# Recognition of a cupin family protein by a designed nanobody

The target was a quercetin dioxygenase-like cupin family protein from Actinomycetes.

Target sequence: MTDRMSPLDLRTAVGELMARAAAAGGRASRVVHAAPDHGFTQLLLALVADRELSDHENPGEALLHILSGRVRLTAGVDEWELLADQHLVIPRRRHRLLALEDSTVLLTIVKGRS

Starting nanobody: QLQLVESGGGLVQAGGSLRLSCTASGSVKMMGWFRQGPGKEREFVAYINLSTGRPYYADSVKGRFTISRDNAKNTLYLQMNSLKSEDTAVYYCAARGADGRNGLFVWGKGTRVTVSS

Here is the predicted structure of the unmutated complex.
């Protein structure tokens, strides 16, 4: 059977991911795309309410798109509250992401030089 | 506080059908089914978002299993059709309460489904 190209339905994928988050400590992720040599990585992330991703820095530029729910991104003294269909270029600093509600997001990371 | 009681497991021939039930003792916002086959990790099967009524299914069961709920009885059902030997597993009901204890699932004891060829 030839492998056929088909779209990934993000709405369906995040539903399963939220169930996995609820089963596994409040967060779950799924790689949507990863290029090993010099592209970008995209992942879906599900966080149950009040869970967070702890302080970290991305290795390059990162884009955050909210698919559902409500999140707060914190970087130093700066905060952004984001709702579904909002998008933010993540600051190139340590940051953390808090789910104010059950939330699903698409994270795109453009890799720096390795 | 929140307790889940599963029933309906058993032995069934490949190609057959079985319906699982899970009754919750309190208010829930999310209910679903997971399963654990012999020597495997627990895996997602299906859940229903109780706010929207929208069901979600793992790819391996899509088209064969149907999740539904009787709100009056606070009971979740999983109708399993066209069963295959790889569906053999202990099936666990999972639910998140309305108050959310850390927002994670509470689990039932599980009910065993064995699909024989």
């Amino acid at each position: 059977m030839t492998d056929r190209m088909s779209p990934l339905d993000l709405r369906t994928a995040v539903g399963e991911l939220m169930a996995r988050a609820a089963a596994a400590g409040g967060r779950a992720s799924r790689v949507v795309h990863a290029a090993p040599d010099h592209g970008f990585t995209q992942l879906l992330l599900a966080l149950v309410a009040d869970r967070e991703l702890s302080d970290h820095e991305n290795p390059g530029e990162a884009l955050l798109h909210i698919l559902s729910g409500r999140v707060r991104l914190t970087a130093g003294v700066d905060e952004w509250e984001l709702l579904a269909d909002q998008h933010l270029v993540i600051p190139r600093r340590r940051h953390r992401l808090l789910a104010l509600e059950d939330s699903t997001v698409l994270l795109t990371i453009v890799k720096g030089r390795s | 506080q929140l307790q889940l009681v599963e029933s309906g497991g058993g032995l069934v021939q490949a190609g057959g059908s079985l319906r699982l039930s899970c009754t919750a003792s309190g208010s829930v916002k999310m209910m679903g089914w997971f399963r654990q086959g012999p020597g495997k990790e627990r895996e997602f099967v299906a859940y229903i978002n109780l706010s929207t009524g929208r069901p979600y299914y793992a790819d391996s069961v899509k088209g064969r299993f149907t999740i539904s709920r009787d709100n009056a009885k606070n009971t979740l059902y999983l109708q399993m059709n066209s069963l295959k030997s790889e569906d053999t597993a202990v099936y666990y009901c999972a639910a998140r309460g309305a108050d959310g204890r850390n927002g994670l699932f509470v689990w039932g004891k599980g009910t065993r489904v064995t699909v024989s060829s």

All structures and binding outcomes here were predicted by computation, and none was measured.

## Round 1: F105I

Binder Phe105 (numbered sequentially along the chain) lay against Ala19, Ala22 and Ala23 of a target helix and shared a backbone hydrogen bond with Ala22. With F105I, predicted binding came out far weaker than for the starting design, which remained the incumbent. The variant could not be placed reliably on the target. A shorter, β-branched side chain probably covered the flat alanine patch poorly.

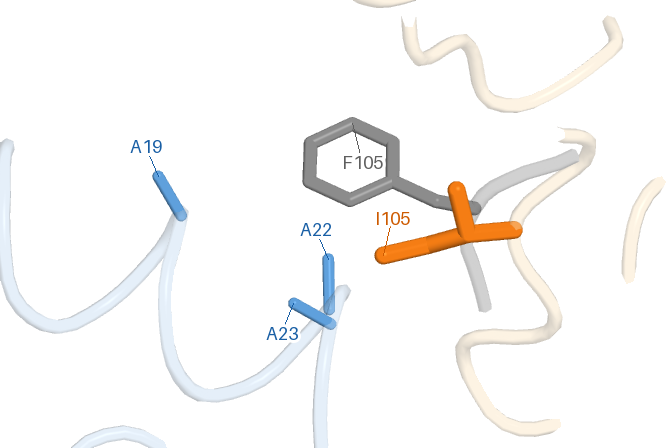
F105I laid onto the earlier pose, with the old side chain gray, the new one orange and target Ala19, Ala22 and Ala23 blue. These views use one predicted model apiece and draw its polar contacts as dashes; the text follows the consensus of the predictions, so the two can differ.

## Round 2: Y56F and R96H

Binder Tyr56 rested on target Gly15, while binder Arg96 touched target Ala22 and formed a salt bridge with Asp102 in a target loop. The pair of mutations was predicted to hurt binding severely and was dropped. No dependable pose emerged. Histidine, short and mostly neutral, would hardly sustain the salt bridge, although the missing tyrosine hydroxyl may also have mattered.

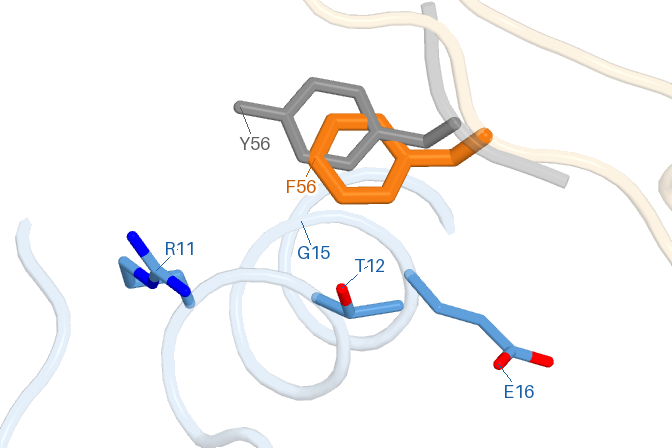
Y56F beside target Arg11, Thr12, Gly15 and Glu16.

## Round 3: G103N

Gly103, in the binder's CDR3 loop, only grazed target Ala22 and Val48. On mutation to asparagine, predicted binding stayed about level, and the incumbent was kept. Asn103 settled against target Val48, but binder Leu104 lost its contact with target Gly25, so gain and loss may have cancelled.

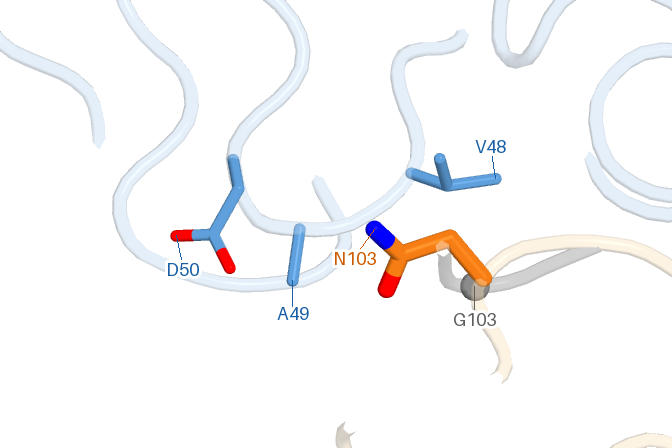
G103N beside target Val48, Ala49 and Asp50.

## Round 4: G97S and R101S

Neither Gly97 nor Arg101, both in the binder's CDR3, made steady contact with the target. Benchmarked against the incumbent, the double mutant ranked higher for predicted binding and replaced it. Ser97 stayed out of contact, Ser101 brushed target Asp50, and binder Tyr56 gained packing against target Thr12. A subtle change in loop shape was a plausible cause, but neither mutation could be credited alone.

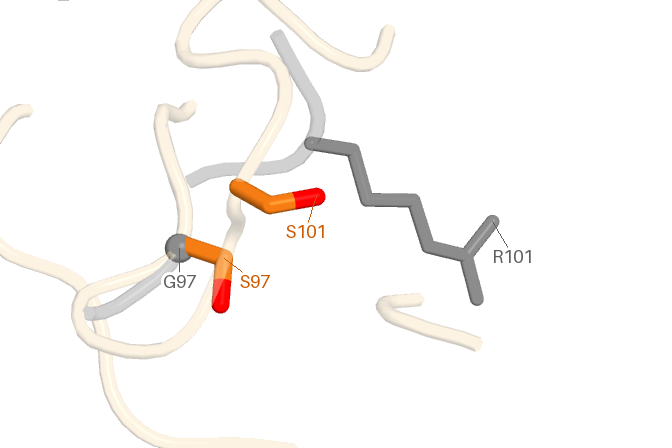
R101S and G97S, with the old binder laid onto the new pose.

## Round 5: S97A and S101R

Binder Ser97 had no steady partner on the target, and Ser101 lay just within reach of target Asp50. With S97A and S101R, computed binding came out weaker than for the incumbent, so both serines stayed. Neither new residue engaged the target, and a salt bridge from binder Lys29 to target Asp102 disappeared. The result fitted a preference for serine over arginine at position 101, although position 97 had again changed with it.

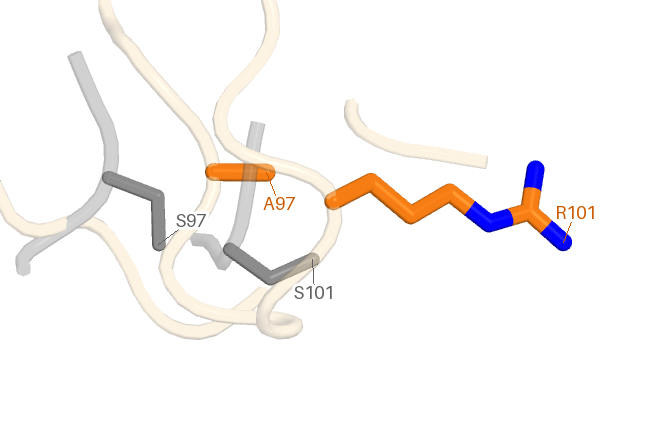
S101R and S97A in the binder.

## Round 6: R96G

Binder Arg96 leaned on target Ala22 and paired with target Asp102. Its replacement by glycine was predicted to hurt binding greatly and was rejected. The model gave no trustworthy pose. This single mutation pointed to a need for the arginine, presumably for its charge and reach, though glycine may also have loosened the loop.

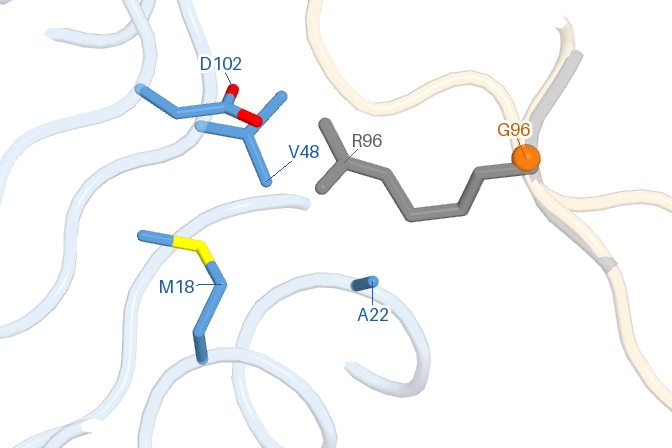
R96G laid onto the earlier pose, with target Met18, Ala22, Val48 and Asp102.

## Round 7: N102W

Binder Asn102 formed a hydrogen bond with Arg51 on a target strand. After N102W, predicted binding went down, and asparagine was retained. The tryptophan found no steady contact. Binder Arg96 gained packing on target Val48, but binder Lys29 and Tyr56 parted from target Asp102 and Thr12, respectively. The bulky indole seemed ill suited to this polar edge of the site.

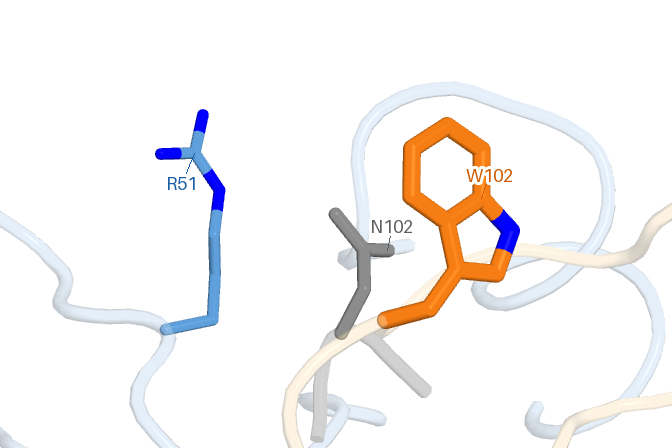
N102W beside target Arg51.

## Round 8: M30Q

Binder Met30 packed against Met18 and Ala19 of the target helix. Compared with the incumbent, the M30Q variant ranked lower for predicted binding and was set aside. Glutamine merely skimmed target Met18. Although similar in length to methionine, it ends in a polar amide that probably matched this nonpolar surface less well.

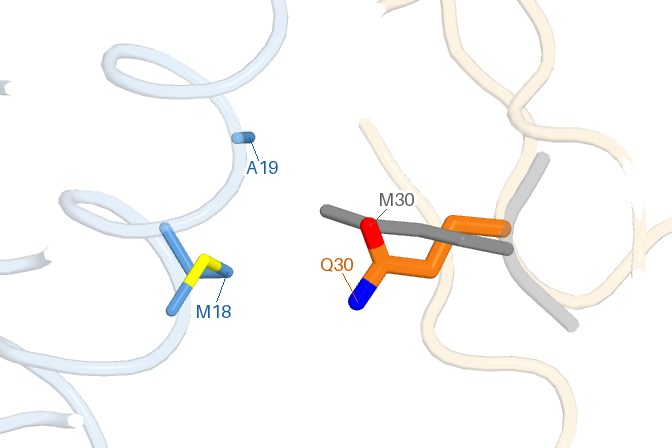
M30Q beside target Met18 and Ala19.

## Round 9: F105M

The ring of binder Phe105 spanned target Ala19, Ala22 and Ala23. With F105M, modelled binding came out weaker, and the incumbent stood. Methionine preserved the backbone hydrogen bond and the packing on target Ala22 and Ala23, but no longer covered Ala19. A flexible hydrophobic chain apparently replaced only part of the ring's broad face.

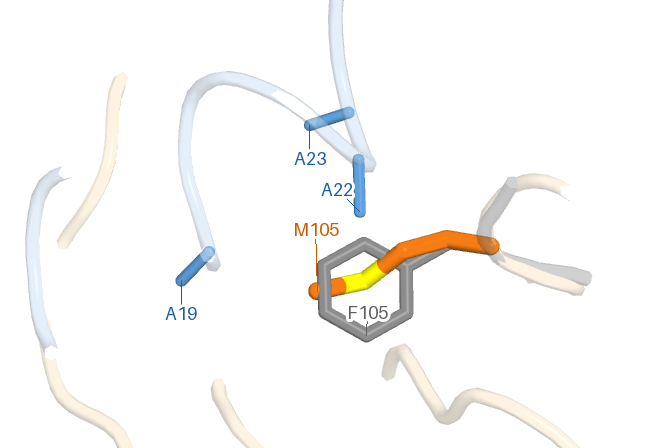
F105M beside target Ala19, Ala22 and Ala23.

## Round 10: N49D

Asn49, in the binder's CDR2 region, had no lasting contact with the target. The change to aspartate was predicted to help binding, and this variant became the incumbent. Asp49 made no steady contact either, so the contacts did not explain the gain.

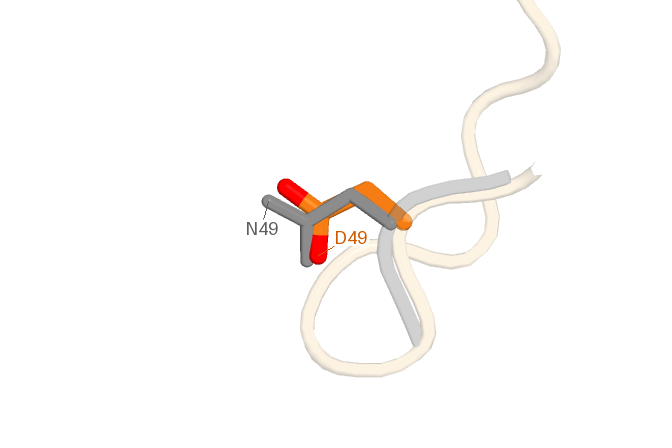
N49D in the binder.

## Round 11: F105L

In the new incumbent, binder Phe105 still covered target Ala19, Ala22 and Ala23. After F105L, predicted binding fell, and phenylalanine was kept. Like methionine, leucine held the backbone hydrogen bond and two of the alanines while giving up target Ala19. The repeated loss suggested that hydrophobicity was insufficient without the ring's reach and shape.

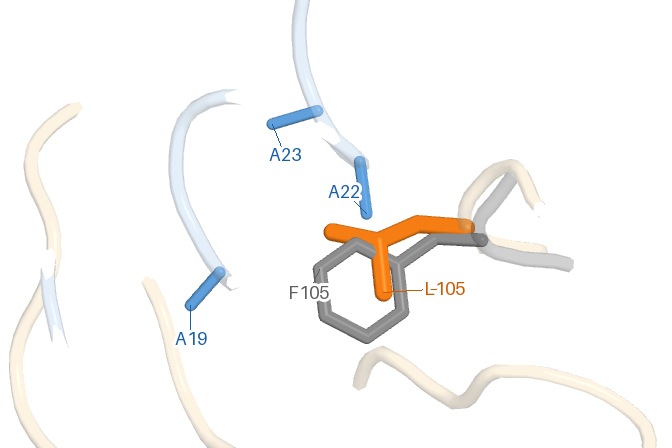
F105L beside target Ala19, Ala22 and Ala23.

## Round 12: Y47Q and L104D

Binder Tyr47 lay on target Gly15 and Ala19 and hydrogen-bonded to the Gly15 backbone, while binder Leu104 touched target Ala22 and Gly25. Set against the incumbent, the double mutant ranked far lower for predicted binding and was discarded. Its position on the target was uncertain. Both mutations removed nonpolar surface, and aspartate would be costly to bury, but their effects could not be separated.

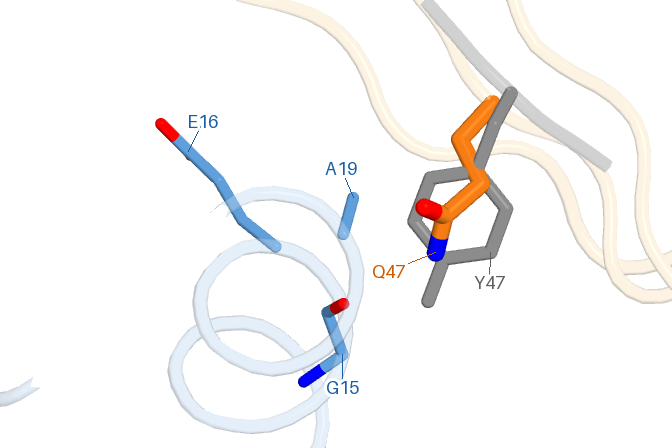
Y47Q laid onto the earlier pose, with target Gly15, Glu16 and Ala19.

## Round 13: Y56Q and F105L

Binder Tyr56 contacted target Thr12 and Gly15, and binder Phe105 covered the alanine patch farther along the helix. With Y56Q and F105L, predicted binding came out far weaker, leaving the incumbent in place. Gln56 kept target Thr12 but lost Gly15, and Leu105 again missed target Ala19. Because F105L alone had cost less, Y56Q probably added to the damage by uncovering the glycine, where a flat ring can approach the backbone closely.

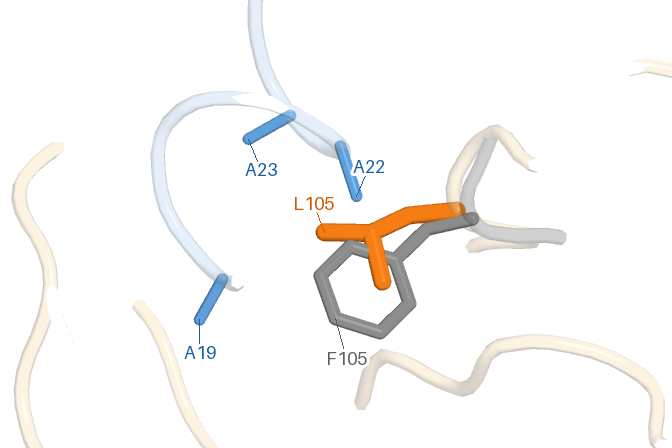
F105L in the double mutant, beside target Ala19, Ala22 and Ala23.

## Round 14: G100R

Gly100, in the binder's CDR3, had no steady target partner. Arginine at this position was predicted to help binding and was carried forward. Arg100 itself made no steady contact, but binder Met30, Arg96 and Asn102 gained packing on target Met18, Val48 and Ala49, respectively. The benefit appeared indirect, perhaps because replacing a flexible glycine steadied the loop.

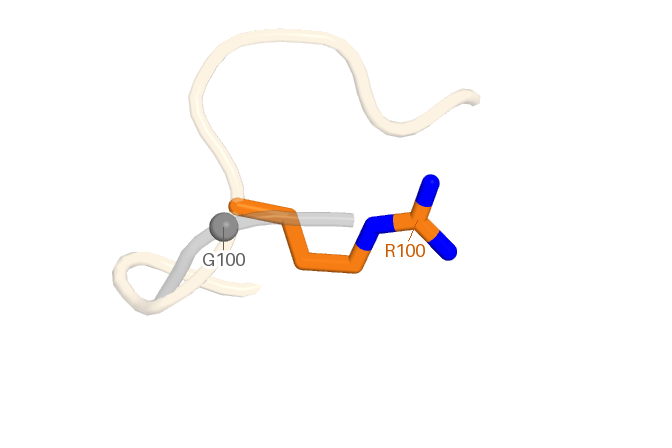
G100R in the binder.

## Round 15: L104N

Binder Leu104 now sat among target Ala22, Gly25, Val48 and Arg51, where helix, loops and strand met. After L104N, computed binding dropped sharply, and leucine stayed. Asparagine made only glancing contacts with target Ala21, Ala22, Gly25, Gly26 and Val48. Binder Asn102 lost its backbone hydrogen bond to target Arg51, although binder Lys29 regained its salt bridge to target Asp102. Leucine's nonpolar bulk probably anchored this stretch of the loop.

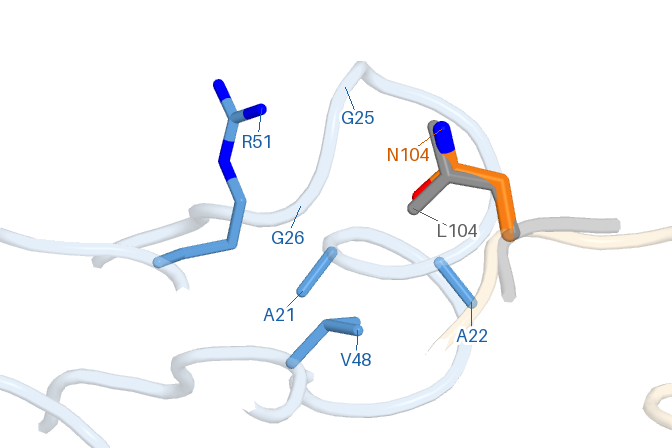
L104N among target Ala21, Ala22, Gly25, Gly26, Val48 and Arg51.

## Round 16: K29Y

In the incumbent, binder Lys29 touched target Asp102 only lightly. Benchmarked against that design, the K29Y variant ranked lower for predicted binding and was not adopted. Tyrosine made a similarly faint contact, and the packing gained in round 14 was lost. Lysine's positive charge may have been useful near the aspartate even without a steady salt bridge, or the ring may have disturbed its neighbours.

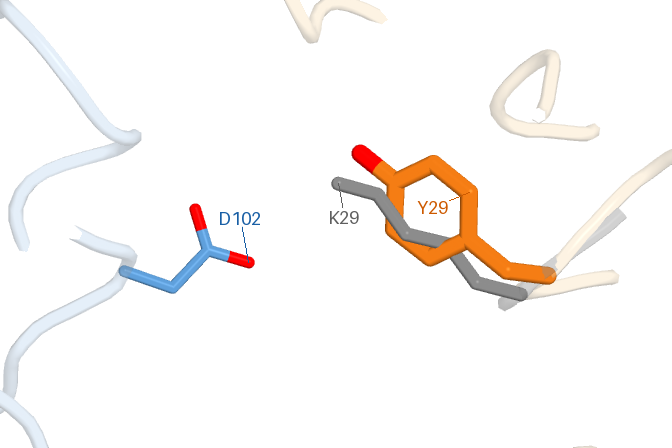
K29Y beside target Asp102.

## The resulting design

The best design arose in round 14 and carried N49D, G97S, G100R and R101S. It ranked far above the starting nanobody for predicted binding, and its interface was modelled with confidence.

Final nanobody: QLQLVESGGGLVQAGGSLRLSCTASGSVKMMGWFRQGPGKEREFVAYIDLSTGRPYYADSVKGRFTISRDNAKNTLYLQMNSLKSEDTAVYYCAARSADRSNGLFVWGKGTRVTVSS

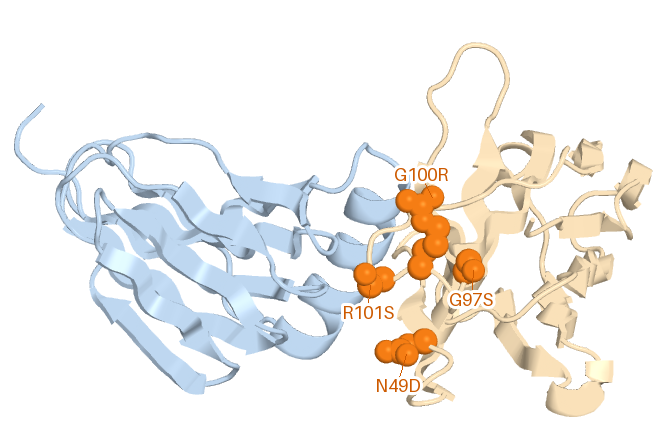
The final complex, with the target pale blue, the binder pale orange and the side chains that differ from the start as orange spheres.

## What the target asked of a binder

The predictions favored broad nonpolar side chains over the small residues of the target helix. Binder Phe105 served the alanine patch better than methionine, leucine or especially isoleucine, and binder Met30 was preferred to glutamine. Binder Tyr47 and Tyr56 covered target Gly15, although the evidence for both came from paired mutations. Binder Phe34, Phe44 and Trp107 also lined the helix but were never varied.

Beside the helix, the models favored three binder residues: a long, positive Arg96 paired with target Asp102, a hydrophobic Leu104 against target Ala22 and Val48, and a compact, polar Asn102 hydrogen-bonded to target Asp50 and Arg51. Lysine was also preferred to tyrosine at binder position 29.

The changes to avoid, by these predictions, were polar replacements at the packing positions, removal of binder Arg96 and a bulky ring at binder position 102. Every predicted gain came from loop positions with little or no direct contact, while the residues carrying the interface were left intact.